Nanobody mutants against Aquirufa RecX

The nanobody covers a mostly helical surface of the regulatory protein RecX from Aquirufa, where aromatic and aliphatic side chains lie among charged ones. Every structure here is modeled, and every effect on binding is an estimate that no experiment has tested.

RecX target: MKSEVLQKLARYCAYQERCKWEIQVKMDSFLVLPEDQQAYLDWLEDNNYLNQERFARLFVRSKFNQKSWGRNKIKFELKRLQVSDALVQTALSELRELPYESTLESMLNEKFKHLKDLNDWAKKQKCYQYAMRKGFEPDLISLYIQQLN

Starting nanobody: ELQLVESGGGLVQAGGSLTVSCAASGRTFSYFDLGWSRQAPGKERELVAGIEDDGSTRYADSVKGRFTISRDNAKNTLYLQMNSLKPEDTAMYYCAAKLRSVSDGWILEDFPYWGQGTQVTVSG

This is the structural model for those sequences.
């Protein structure tokens, strides 16, 4: 392992929580050969710069708080980032401590209020599709859609 | 591997408009948050615009209201529409990409992928 590369990777991780794939992409940009990458990943993990569970838990909280993403969208994005299924399930438990249903309800009310030139059925259909795109569960969306006025 | 190539730079009069574009090859843009930076002569590189996969955008204060970033994932192309150009907008413009991740922090160090740049010169 080259000390120069290791210092750059450590700084990259210290600035922001990184998943393994992000670090691999960064190593590619430093022209680190694929066969050499595991040693850097092992060192970063051993020195607590890299932790997939810590990353996944922060991802869940961050995306819910900042983007109002529902469980399905967060799960999809973590899997896209190559987080294991077991860690995804562990990380999704973070949502238990967050105002998940009230956030969905507020989001739907705000969307409905700002739609114009549509009848109520059309507005509700737009709200449903919006919440589906945000990754909320269909049965939960349907519950709160019925309460819109 | 993701490769980025900018085009569309050139000479334009102050107050004019120009669109620069960035084509990707090797991978699709769908995995990436994208951005534009610029470097004027004698100055440090600065991020001017960013766009996430969901269409969320951000702009540096110096270009807000004048520049519009957009992406076409089907064509693997990123755009920067620059209006009301000023001489201080003269710079080499670079396309950048990073994986969508935890924070939406936009600093140069977050971006592992860069193009070679396209020169924009605003005269008058």

Residues are numbered sequentially along each chain, not by an antibody scheme. Each mutant is made from and compared with the template, the best design so far, which at first is the starting nanobody.

Problem: Does p.Glu109Ile make this binder stickier to RecX?

Solution: No, it is predicted to be about equally sticky. In the binder's CDR3 loop, Glu109 makes a backbone hydrogen bond with target Lys26. Isoleucine keeps that bond and also rests against target Arg11, Tyr12 and Tyr15. The added contact brings no clear benefit here, so the template stays.

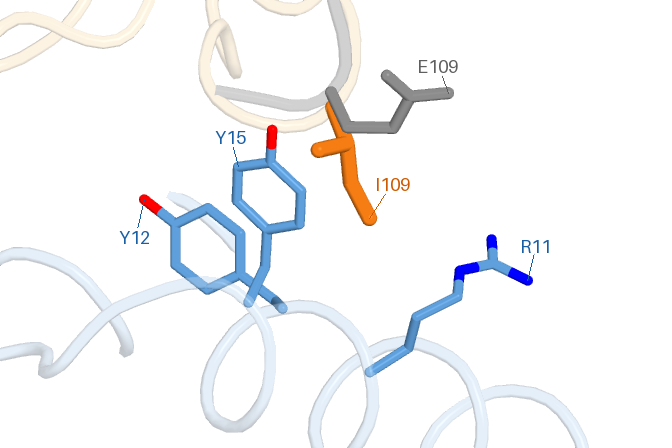
The p.Glu109Ile site, with the old side chain gray, the new one orange, and target Arg11, Tyr12 and Tyr15 blue. Dashes in these pictures mark polar contacts in a single prediction; the description keeps to bonds found in a majority of the models.

Problem: Is binding diminished in the mutant carrying p.Arg27Trp and p.Asp54Glu?

Solution: Yes, predicted binding is diminished. In the template, Arg27 of CDR1 only grazes target Trp21, as Asp54 of CDR2 does target Lys67. The mutant cannot be placed reliably on RecX. Such faint contacts do not explain the loss, and neither mutation can be singled out.

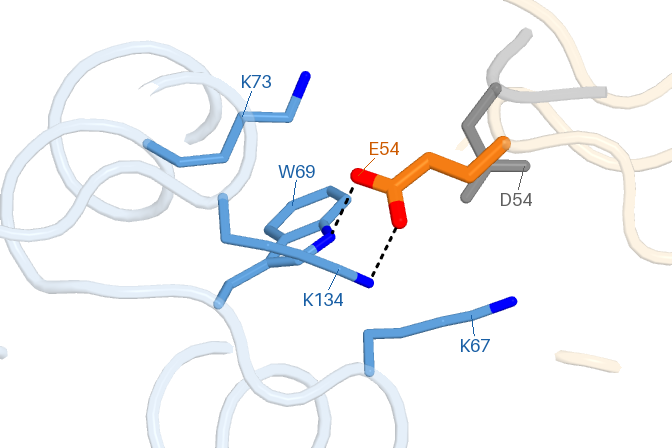
The p.Asp54Glu site with target Lys67, Trp69, Lys73 and Lys134.

Problem: Does the p.Tyr31Phe mutant bind less well than the template?

Solution: No, it is expected to bind about as well. Tyr31 in CDR1 lies against target Arg80, and phenylalanine keeps that contact while also meeting target Phe76. The hydroxyl seems dispensable, but removing it offers no advantage, and tyrosine stays.

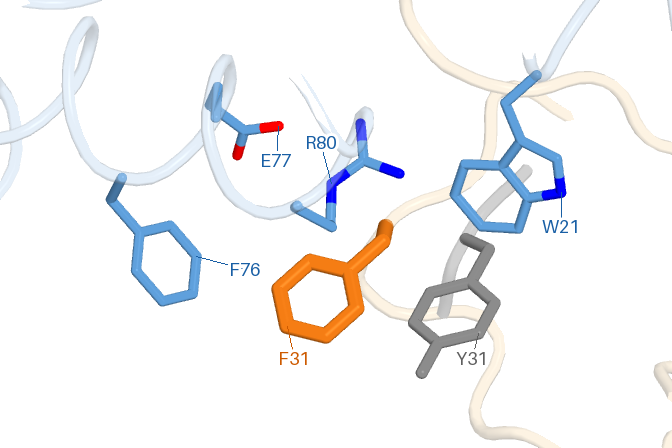
The p.Tyr31Phe site with target Trp21, Phe76, Glu77 and Arg80.

Problem: Does binding survive p.Val102Pro intact?

Solution: No, it is predicted to weaken greatly. Val102 in CDR3 nestles against a hydrophobic patch of target Phe55, Leu58 and Phe59, and the mutant has no dependable bound arrangement. Proline restricts the backbone and lacks an amide hydrogen, so it may distort the loop at this patch.

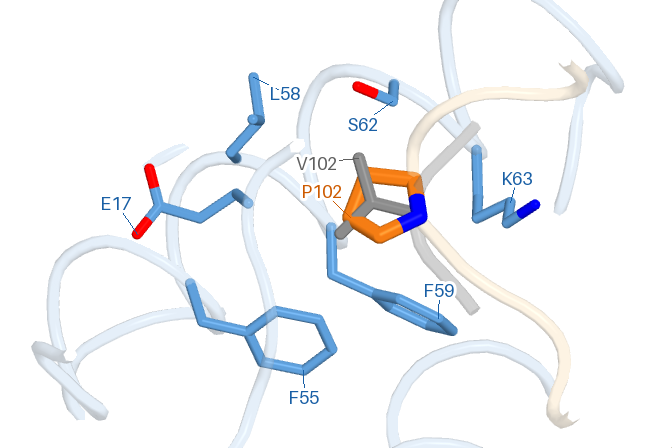
The p.Val102Pro site with target Glu17, Phe55, Leu58, Phe59, Ser62 and Lys63.

Problem: Does p.Leu99Lys make the binder stickier?

Solution: No, it is modeled as far less sticky. Leu99 in CDR3 leans on target Trp21 and Glu22, whereas the mutant's placement is uncertain. Although lysine could in principle pair with that glutamate, a nonpolar partner for the tryptophan ring probably matters more.

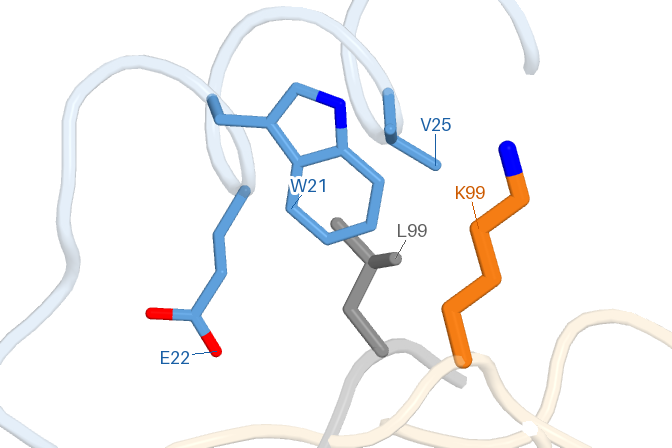
The p.Leu99Lys site with target Trp21, Glu22 and Val25.

Problem: Is binding diminished in the p.Ser56Lys mutant?

Solution: No, computed binding is essentially undiminished. Ser56 in CDR2 just brushes target Lys67. Lysine puts a second positive charge near it, while binder Val102 picks up contact with target Gln16. The flexible lysines may be exposed enough for water to soften their repulsion. The template keeps serine.

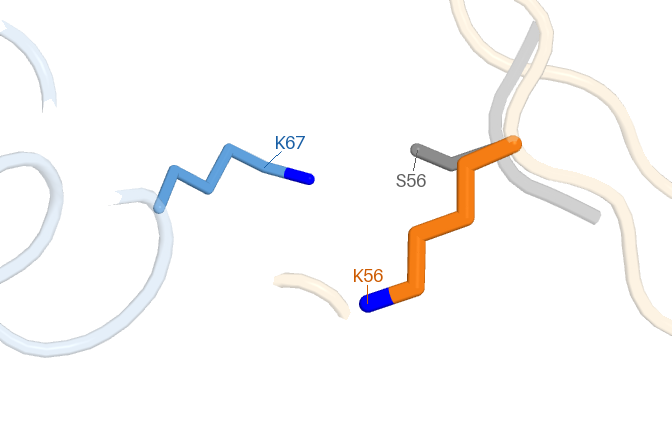
The p.Ser56Lys site with target Lys67.

Problem: Does the p.Ile107Leu mutant bind less well than the template?

Solution: Yes, far less well, by prediction. Ile107 in CDR3 sits against target Tyr15, and the leucine mutant yields no trustworthy complex. The two side chains are equal in size but branch at different carbons, which suggests that shape matters here beyond hydrophobicity.

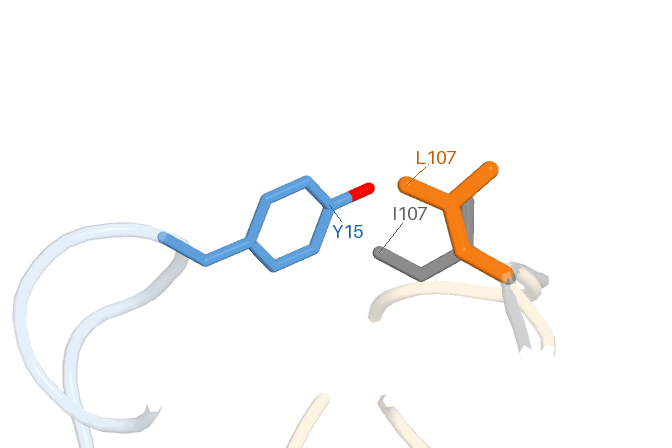
The p.Ile107Leu mutant laid onto the template's pose, with target Tyr15.

Problem: Does binding survive p.Val102Phe intact?

Solution: No, modeled binding weakens sharply. Valine fits against target Phe55, Leu58 and Phe59, but with phenylalanine the binder finds no convincing position. An aromatic ring suits those neighbors chemically, so its rigid bulk is the likelier trouble.

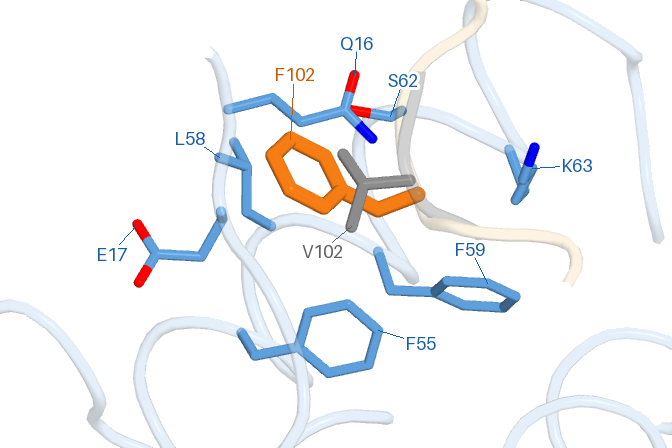
The p.Val102Phe site with target Gln16, Glu17, Phe55, Leu58, Phe59, Ser62 and Lys63.

Problem: Does p.Arg100Trp make the binder stickier?

Solution: No, it is predicted to be much less sticky. Arg100 in CDR3 forms a salt bridge with target Glu77, though it also lies near the positive target Arg80. The mutant's contacts cannot be assigned with confidence. Tryptophan removes the charge and adds a broad ring, and either change could be responsible.

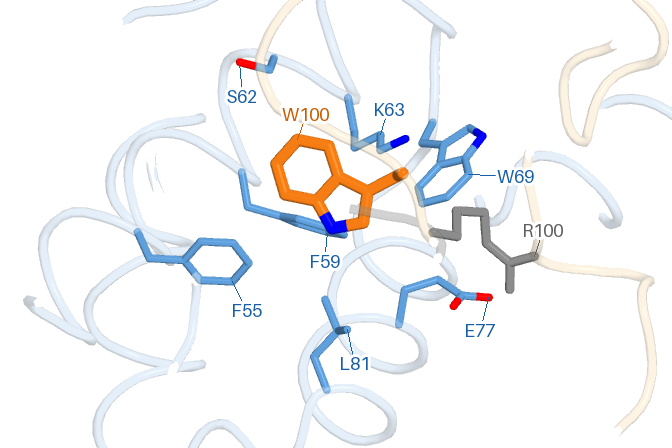
The p.Arg100Trp site with target Phe55, Phe59, Ser62, Lys63, Trp69, Glu77 and Leu81.

Problem: Is binding diminished when p.Glu109Ile is combined with p.Pro112Ala?

Solution: No; predicted binding is enhanced, and this CDR3 double mutant becomes the template. Ile109 again adds contact with target Arg11, Tyr12 and Tyr15 and retains the backbone bond with target Lys26. Ala112 touches target Val25 and Lys26 as proline did, while binder Phe111 gains a backbone hydrogen bond with that lysine. Removing proline may let the loop settle better. Since p.Pro112Ala is never tried alone, the gain could belong to it or to the pair.

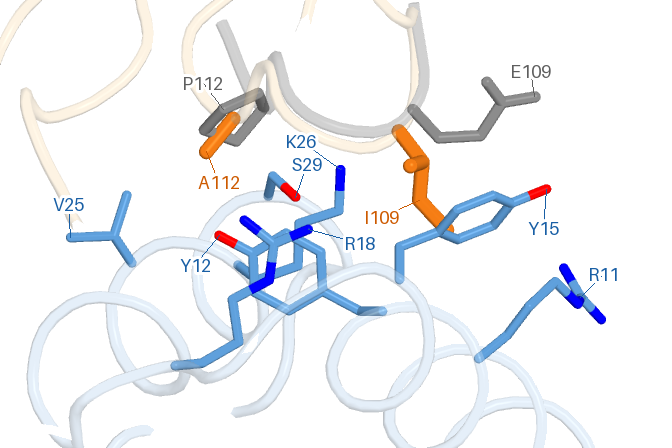
The p.Glu109Ile and p.Pro112Ala sites with target Arg11, Tyr12, Tyr15, Arg18, Val25, Lys26 and Ser29.

Problem: Does the mutant with p.Glu52Gln and p.Val102His bind less well than the template?

Solution: Yes, it is expected to bind less well. In CDR2, the salt bridge from Glu52 to target Lys67 becomes a hydrogen bond. His102 still meets target Phe55, Leu58 and Phe59, reaches target Gln16 and Glu17, and hydrogen-bonds to the latter's backbone. Binder Ser103, however, loses its backbone bond with target Gln16. The cost may lie in the lost charge pair, the lost bond or a polar ring in a greasy patch.

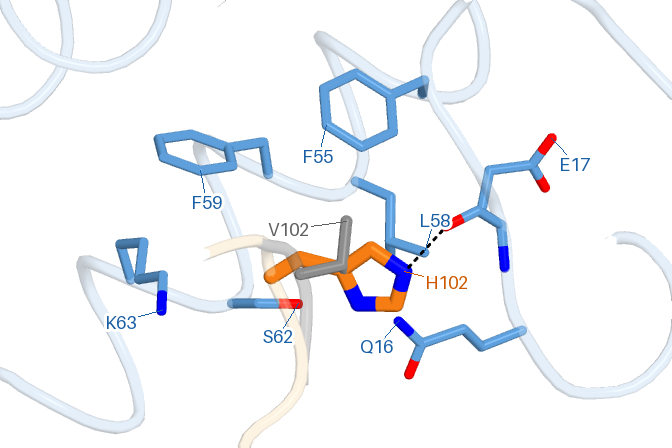
The p.Val102His site with target Gln16, Glu17, Phe55, Leu58, Phe59, Ser62 and Lys63.

Problem: Does binding survive p.Leu99Asp intact?

Solution: No, computed binding weakens severely. In this template, Leu99 contacts target Trp21, Glu22 and Leu81, and aspartate leaves the complex poorly defined. It may repel target Glu22, but lysine also fares badly here, so lost hydrophobic packing is the simpler shared explanation.

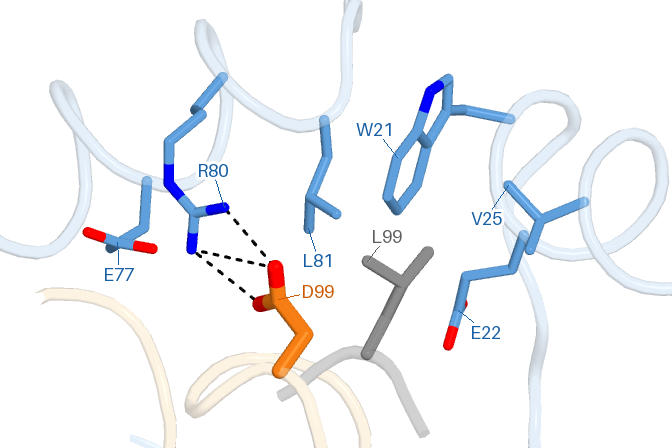
The p.Leu99Asp site with target Trp21, Glu22, Val25, Glu77, Arg80 and Leu81.

Problem: Does p.Arg100Lys make the binder stickier?

Solution: Yes, it is predicted to be far stickier, and the mutant becomes the template. Arg100 bridges to target Glu77 but, in the outgoing template, sits near the positive target Lys73. Lys100 shows neither interaction and instead lies along target Trp69 and Glu77, while binder Val102 gains a backbone hydrogen bond with target Lys63. Slimmer than arginine or tryptophan, lysine may let the loop seat more closely while easing repulsion.

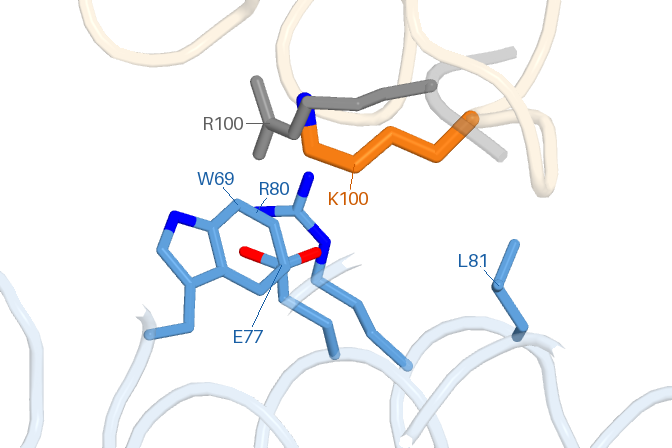
The p.Arg100Lys site with target Trp69, Glu77, Arg80 and Leu81.

Problem: Is binding diminished in the mutant carrying p.Val102Met and p.Ser103His?

Solution: No, modeled binding is about the same, and the template stays. Both CDR3 positions keep their backbone bonds. Met102 extends valine's packing from target Phe55 and Leu58 to Glu17, Phe59 and Ser62, and His103 hydrogen-bonds to target Gln66. Binder Asp104 gains a salt bridge with target Lys67, but binder Ser101 loses its hydrogen bond to target Glu22. Gains and losses may cancel.

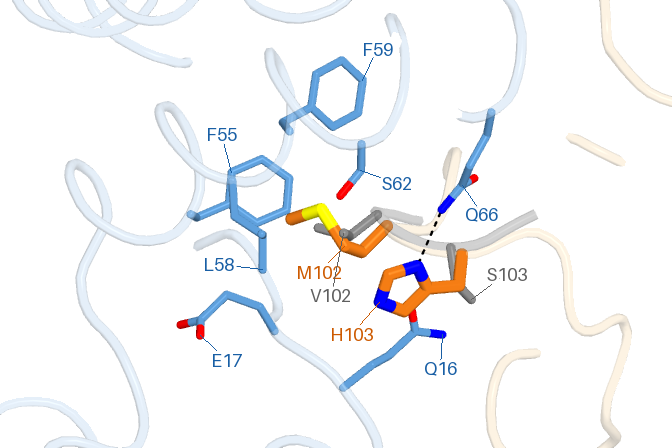
The p.Val102Met and p.Ser103His sites with target Gln16, Glu17, Phe55, Leu58, Phe59, Ser62 and Gln66.

Problem: Does the p.Gly105Glu mutant bind less well than the template?

Solution: No, it is predicted to bind better, and the mutation is kept. Neither glycine nor glutamate at this CDR3 position makes lasting contact with RecX. Elsewhere, binder Phe32 now meets target Val25, binder Lys100 meets target Phe59, and binder Arg58 approaches the similarly charged target Lys67. An indirect effect on loop shape is possible, but the contacts do not establish a cause.

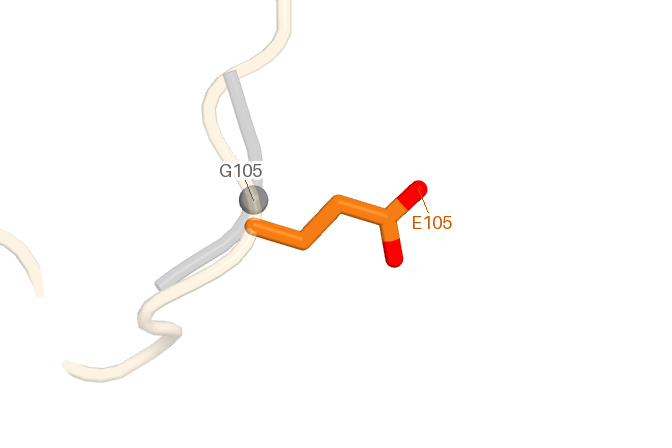
The p.Gly105Glu site, with no target residue near enough to draw.

This last mutant is the best of the series. It carries p.Arg100Lys, p.Gly105Glu, p.Glu109Ile and p.Pro112Ala, has a confidently modeled interface, and is predicted to bind far better than the starting nanobody.

Final nanobody: ELQLVESGGGLVQAGGSLTVSCAASGRTFSYFDLGWSRQAPGKERELVAGIEDDGSTRYADSVKGRFTISRDNAKNTLYLQMNSLKPEDTAMYYCAAKLKSVSDEWILIDFAYWGQGTQVTVSG

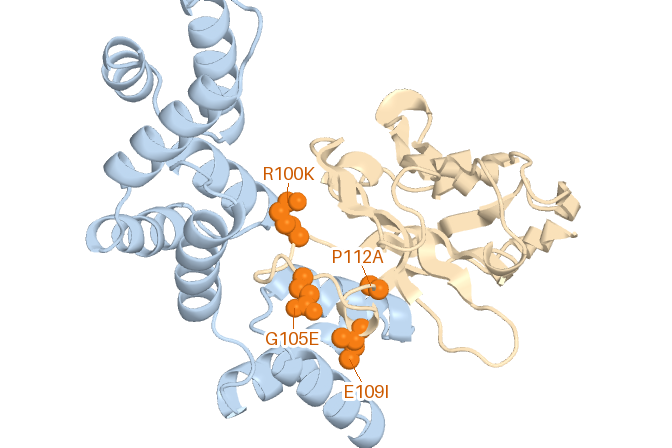
The whole final complex, with RecX pale blue, the binder pale orange, and side chains that differ from the start as orange spheres.

Against this surface, the predictions favor an interface carried mainly by CDR3 and its closely fitting aliphatic side chains: Leu99 on target Trp21 and Val25, Val102 on target Phe55, Leu58 and Phe59, and Ile107 on target Tyr15. At binder position 100 they prefer a slender lysine among target Phe59, Lys63, Trp69 and Glu77. They also favor Ile109 together with Ala112, and glutamate at 105 despite its lack of steady contact.

Polar contacts surround this packing in the best model. CDR3 makes backbone hydrogen bonds with target Gln16, Lys26, Lys63 and Gln66. Binder Glu52, Asp53, Asp54 and Asp110 pair with target Lys67, Arg80, Lys73 and Arg18, respectively, although no mutant isolates these salt bridges.

In the binder, the predictions disfavor either charge at 99, tryptophan at 100, proline or phenylalanine at 102, and even leucine at 107. Histidine at 102 is suspect and flexible methionine appears tolerated, but each is seen only alongside another mutation. Extra contact alone does not reliably improve predicted binding, and the favored side chains seem to be those that fit the hydrophobic patches while leaving the loop free to make its backbone bonds.